Changes to an antibody Fv against a carrier domain-containing protein

The target was a carrier domain-containing protein from Hyphomicrobiales: MSTIRQAVVDILVERGGDPSIDPGEALFTSGRLDSVAAVQIMLVLERDFGIDLAEADFDISRLDTLNDLEQLVSA

The starting Fv, numbered sequentially along each chain: VH: QVQLVQSGAEVKKPGASVKVSCKAFGYTFTDSLMHWVRQAPGQGLEWVGWILPSESYTRYAQKFQGRVTMTRDTSISTAYMELSRLRSDDTAVYYCARPGGHGTDGLASWGQGTMVTVSS VL: DIQMTQSPSSVSASVGDRVTIACQASQYIDYRLNWYQQRPGKAPQLLIYAASTLQSGVPSRFSGSGSGTDFTLTINSLQPEDFATYYCQQLLIVPVTFGGGTKLEIK

Predicted starting complex, target first:
Amino acid sequence: MSTIRQAVVDILVERGGDPSIDPGEALFTSGRLDSVAAVQIMLVLERDFGIDLAEADFDISRLDTLNDLEQLVSA
Amino acid sequence: QVQLVQSGAEVKKPGASVKVSCKAFGYTFTDSLMHWVRQAPGQGLEWVGWILPSESYTRYAQKFQGRVTMTRDTSISTAYMELSRLRSDDTAVYYCARPGGHGTDGLASWGQGTMVTVSS
Amino acid sequence: DIQMTQSPSSVSASVGDRVTIACQASQYIDYRLNWYQQRPGKAPQLLIYAASTLQSGVPSRFSGSGSGTDFTLTINSLQPEDFATYYCQQLLIVPVTFGGGTKLEIK
């Protein structure tokens, strides 16, 4: 099982983006990730980290950085 | 360029189901979400859900959960929306729409719409 | 769910006028707001994405501004083809929600 950080990097590379991102850098609000990338991250959270996005009030605007995503999967 | 072509108008009775198709042209079908949005006569736009065609992964608006199913056939670049247990307030034009290219999340391309009329 | 509130619900204006349409989100959405134009009998068309970026082919008389929860679409020097209904939309993946629309009518 890869880390959420590695999953985000892999998605960026697959989509032709620059994999060089800082942990506090905005991903969605900056436009670095598009809606497909956001959905792919949702899949990773559910499938690999067991996060129940249907149960939780998932709000991608609160999860705009790698640090946010790491905190979510560590909780 | 990008074009979304939808199936023709449908007239249904309450309790029936309808399946609307949306065939995509001019882009790699699996590289983009496909949204479904409806509009009742004289009313605003209402999001129904989306599908990620590469994974057949879907999300639906809560009010449609349990009645809507979104599928696709990647071999013919076609998305489908099926709505069951129809009632008169499901009468609407149903649109498929996709986000634009790299860097945009706005729904840049829309199908022509499919009128679904539910009446006794 | 994020509620999108548009105001006004309708506005009457003349060719050449400047019109401003407001959209308010019930929660912080940063810049994730799109604007659409829908002419009668037609599918909606994307005008502006990411709050302020004009879609390709959209005239420069359209502009968007705002961030967070309060957003504005401005149309300078209205043309006959601008009389339509305008919708804002937030795209935070799930749910996607639209504003109730603003009908812009010729005076």

All structures and binding outcomes here are predictions from modeled interfaces, not measurements.

Trial 1. Heavy-chain E55L and R59F with light-chain R32N were likely, relative to the baseline, very detrimental to binding. Heavy-chain E55 had rested on target L43, heavy-chain R59 had formed a salt bridge with target E46, and light-chain R32 had touched target F28 and T29. The variant could not be placed reliably, and no single change could be blamed.

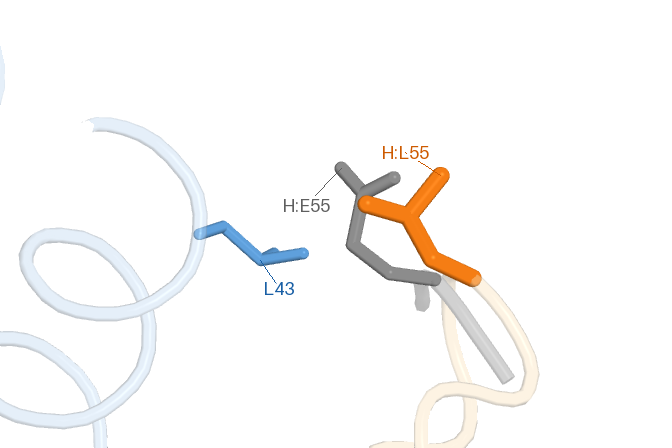
Heavy-chain E55L overlaid on the baseline pose, with the old side chain gray, the new one orange and target L43 blue. These views use one predicted model apiece and draw its polar contacts as dashes; the discussion ignores those that don't recur across predictions.

Trial 2. When heavy-chain L33E, Y57I and D105Y were introduced, predicted binding declined sharply. The leucine had covered target S35 and V39, the tyrosine had spanned V39, M42 and L43 while hydrogen-bonding to E46, and the aspartate had bonded to the S35 backbone. No dependable pose emerged, possibly because a hydrophobic patch lost its ring and faced a new charge.

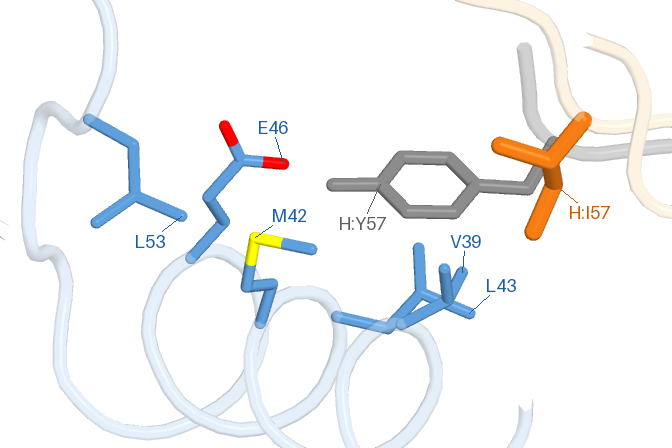
Heavy-chain Y57I with target V39, M42, L43, E46 and L53.

Trial 3. Light-chain L92N vs. the baseline: predicted stronger. Packing on target I60 gave way to a hydrogen bond to target D59 and a backbone-to-backbone bond with I60. The neutral amide apparently suited this acidic neighbor, and the change was kept.

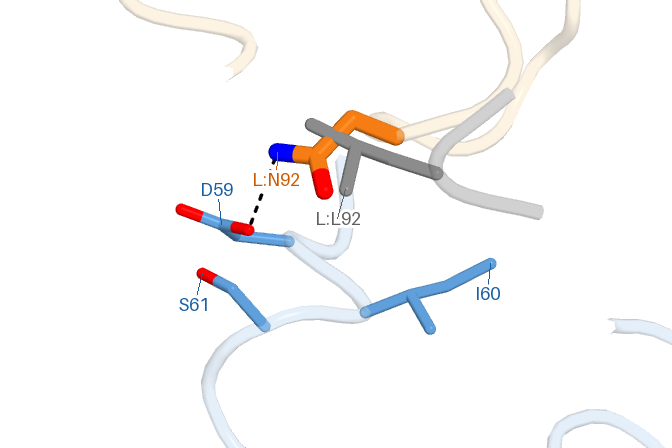
Light-chain L92N with target D59, I60 and S61.

Trial 4. Heavy-chain G101Y and G103L with light-chain V94L were likely beneficial for binding. The glycines had offered little contact. Heavy-chain Y101 now lay against target G31 and D34 and bonded to the G31 and S35 backbones, while heavy-chain L103 covered target S35, A38, V39 and I60. Light-chain L94 added target M42 to the valine's contacts with F58 and I60. Fuller packing probably helped, and all three entered the baseline together.

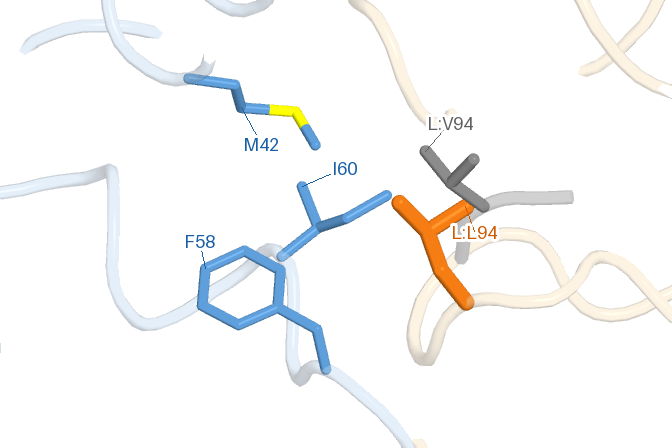
Light-chain V94L with target M42, F58 and I60.

Trial 5. When heavy-chain Y101Q and light-chain N92H were introduced, modeled binding held steady. Glutamine lost the contacts with target G31 and D34 but kept its backbone bonded to S35. Histidine preserved the bonds to target D59 and I60. The retained hydrogen bonds may have sufficed. Neither change was kept.

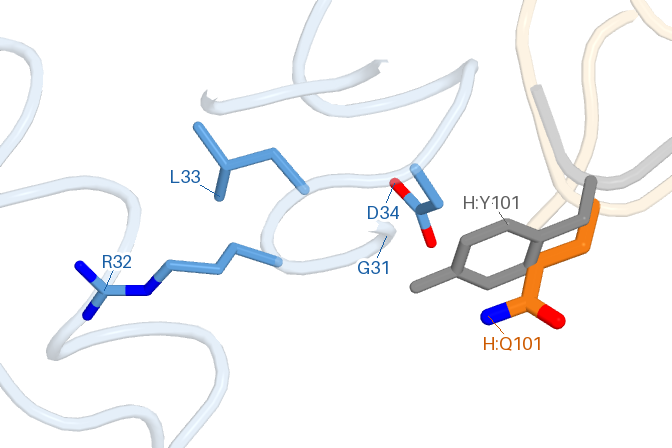
Heavy-chain Y101Q with target G31, R32, L33 and D34.

Trial 6. Heavy-chain D31M vs. the baseline: predicted equivalent. Both side chains only grazed target V36, so methionine presumably found little to pack against. Aspartate stayed.

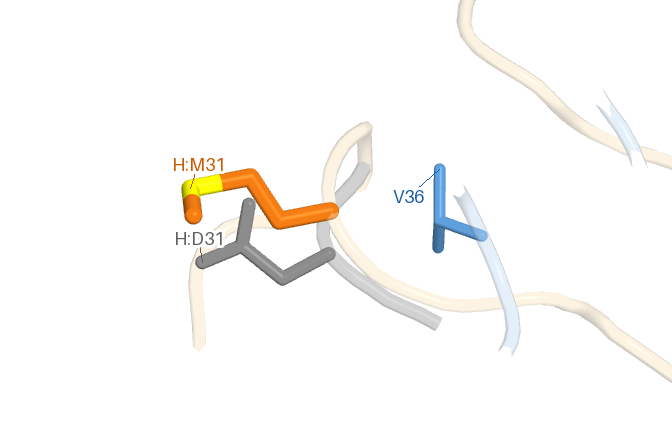
Heavy-chain D31M with target V36.

Trial 7. Light-chain N92D was likely detrimental to binding. The backbone bond with target I60 survived, but the hydrogen bond to target D59 became a close pairing of negative charges, which probably repelled.

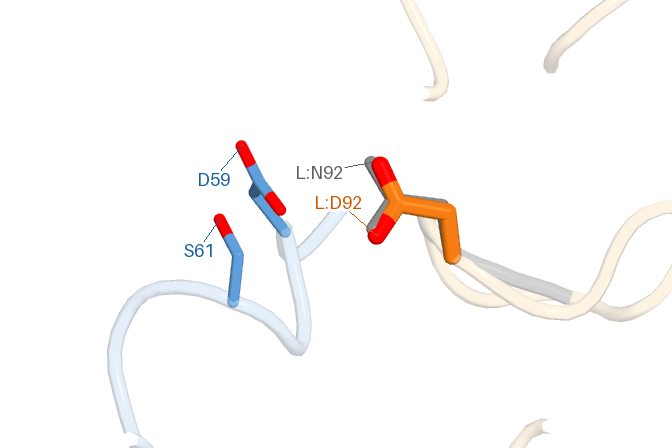
Light-chain N92D with target D59 and S61.

Trial 8. When heavy-chain Y57L and light-chain L91Y were introduced, predicted binding fell steeply. The first removed the ring on target V39 and L43 and the hydroxyl bonded to E46. The second added bulk where leucine had only brushed target I60. With no trustworthy pose, either could have been responsible.

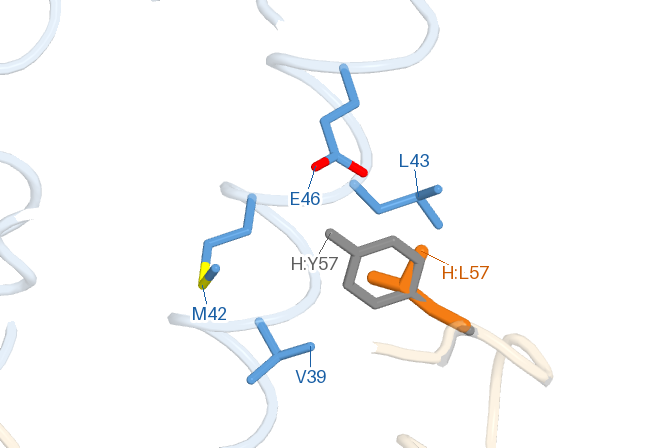
Heavy-chain Y57L overlaid on the baseline pose, with target V39, M42, L43 and E46.

Trial 9. Heavy-chain Y101W with light-chain L94R vs. the baseline: predicted much weaker. Tryptophan held on to target D34 and S35 but lost G31. Arginine gave up the packing on target M42 and I60 and the backbone bond with F58. A charge plausibly fitted that hydrophobic spot poorly, though it was not tested alone.

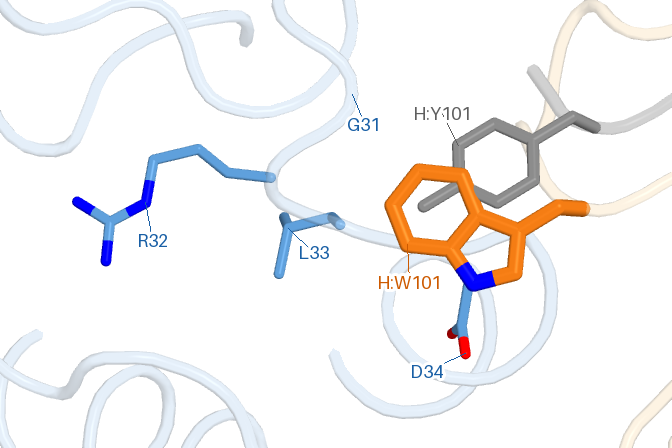
Heavy-chain Y101W with target G31, R32, L33 and D34.

Trial 10. Heavy-chain Y57K was likely, on its own, very detrimental to binding. Lysine could in principle have paired with target E46, but no reliable complex was found. Its flexible, charged side chain was probably a poor substitute for a ring that covered target V39 and L43 while also bonding to E46.

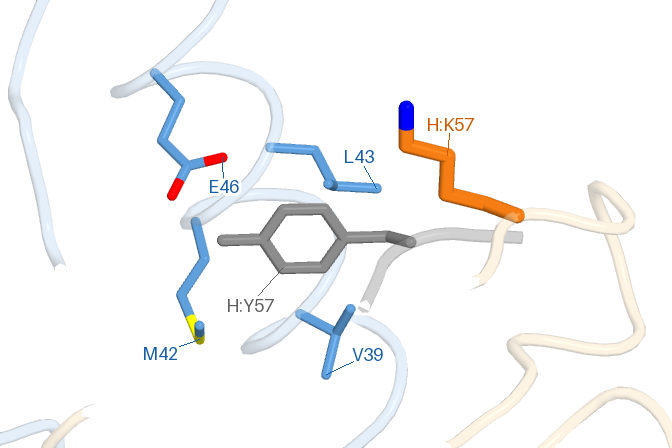
Heavy-chain Y57K with target V39, M42, L43 and E46.

Trial 11. When heavy-chain S32H and P99D were introduced, computed binding improved. Histidine, like serine, hardly reached target V36. Aspartate formed a hydrogen bond to target S35, which proline had only skimmed. That bond was the more plausible cause, though the changes were not separated. Both joined the baseline.

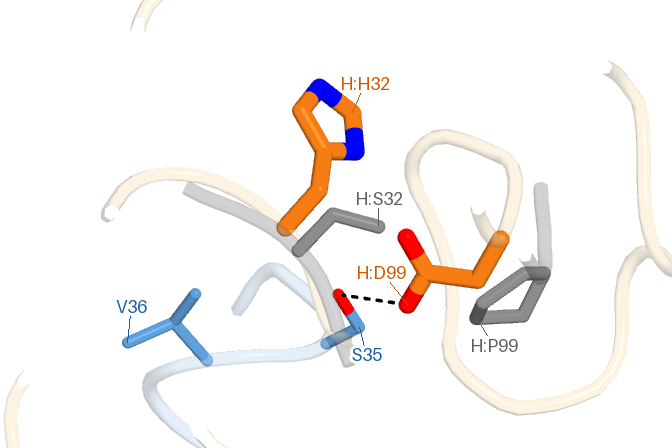
Heavy-chain P99D and S32H with target S35 and V36.

Trial 12. Heavy-chain D99L with light-chain L94Y vs. the baseline: predicted weaker. Leucine could not keep the hydrogen bond to target S35. Tyrosine retained the backbone bond with target F58 but lost the packing on I60. Either loss could have mattered.

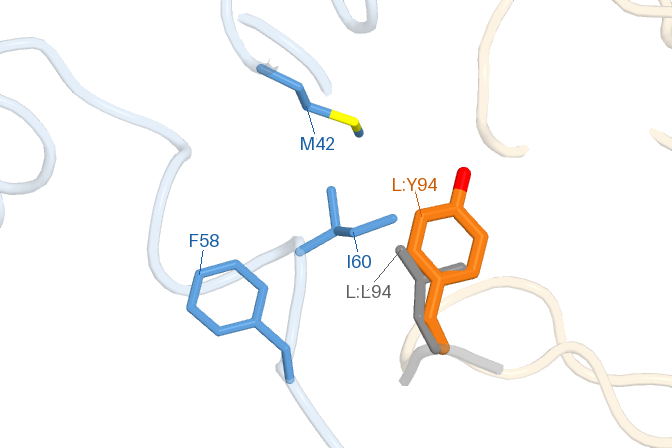
Light-chain L94Y with target M42, F58 and I60.

Trial 13. Heavy-chain L52Y was likely detrimental to binding. Tyrosine kept target V36 and V39 and also reached L43, but heavy-chain W50 lost contact with target V39. The larger ring may have crowded its neighbor.

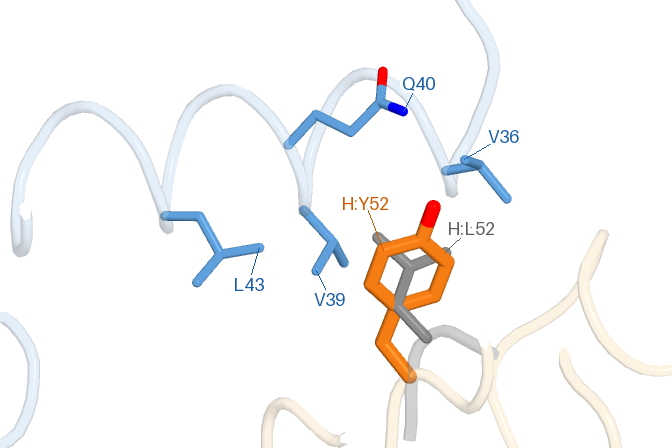
Heavy-chain L52Y with target V36, V39, Q40 and L43.

Trial 14. When light-chain N92L was introduced, predicted binding improved. In this baseline the asparagine no longer bonded to target D59. Leucine kept the backbone bond with target I60 and added packing on S61. This reversal of trial 3 was kept, and it suggested that the intervening changes had altered what suited the position.

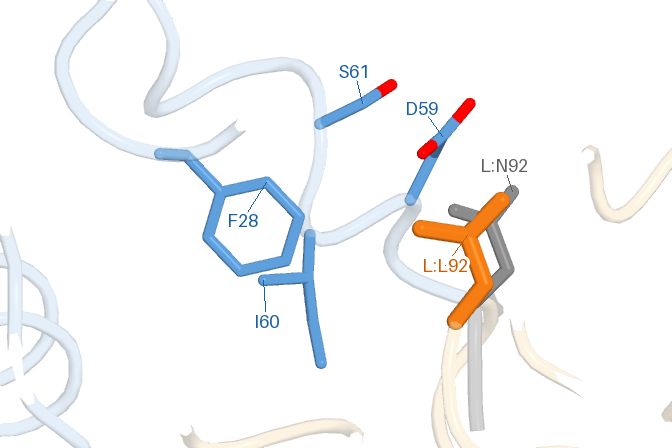
Light-chain N92L with target F28, D59, I60 and S61.

Trial 15. Heavy-chain R59F with light-chain L94W vs. the baseline: predicted much weaker. Phenylalanine lay against target M42, L53, A54 and F58 but forfeited arginine's hydrogen bonds to the L53 and A56 backbones. Tryptophan gained target M42 and lost I60. The extra aromatic contact apparently did not repay those losses.

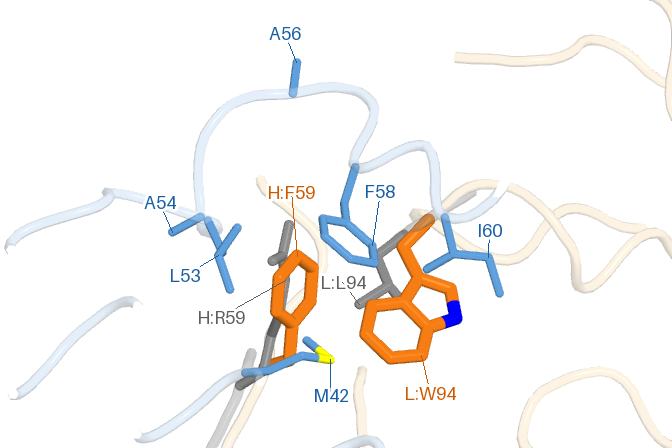
Light-chain L94W and heavy-chain R59F with target M42, L53, A54, A56, F58 and I60.

The best design came from trial 14 and was predicted to bind far better than the start, with a confidently modeled interface. It carried heavy-chain S32H, P99D, G101Y and G103L and light-chain V94L: VH: QVQLVQSGAEVKKPGASVKVSCKAFGYTFTDHLMHWVRQAPGQGLEWVGWILPSESYTRYAQKFQGRVTMTRDTSISTAYMELSRLRSDDTAVYYCARDGYHLTDGLASWGQGTMVTVSS VL: DIQMTQSPSSVSASVGDRVTIACQASQYIDYRLNWYQQRPGKAPQLLIYAASTLQSGVPSRFSGSGSGTDFTLTINSLQPEDFATYYCQQLLILPVTFGGGTKLEIK

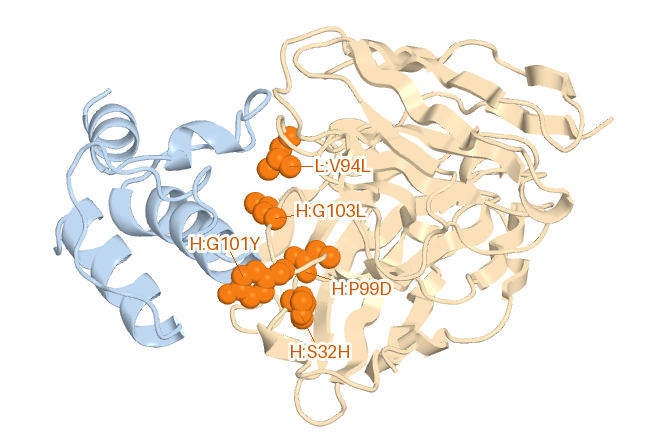
The final complex, with the target pale blue, the binder pale orange and side chains that differ from the start as orange spheres.

The predictions favored hydrophobic cover over the target helix bearing V36, V39, M42 and L43, supplied by heavy-chain L33, W50, L52, Y57 and L103. The clearest case was heavy-chain Y57, whose ring packed while its hydroxyl bonded to target E46. Around that core they favored polar partners: heavy-chain D99 and the backbone of heavy-chain 101 for target S35, and heavy-chain R59 for the target backbone at L53 and A56.

Along target F58 to I60, they favored backbone pairing from light-chain 92 and 94, with a medium-sized hydrophobic side chain at 94 and an uncharged one at 92, where the preference depended on its surroundings. They disfavored a negative charge beside target D59, lysine at heavy-chain 57 and tyrosine at heavy-chain 52. On the weaker evidence of combined changes, they also disfavored phenylalanine at heavy-chain 59 and arginine or large aromatics at light-chain 94.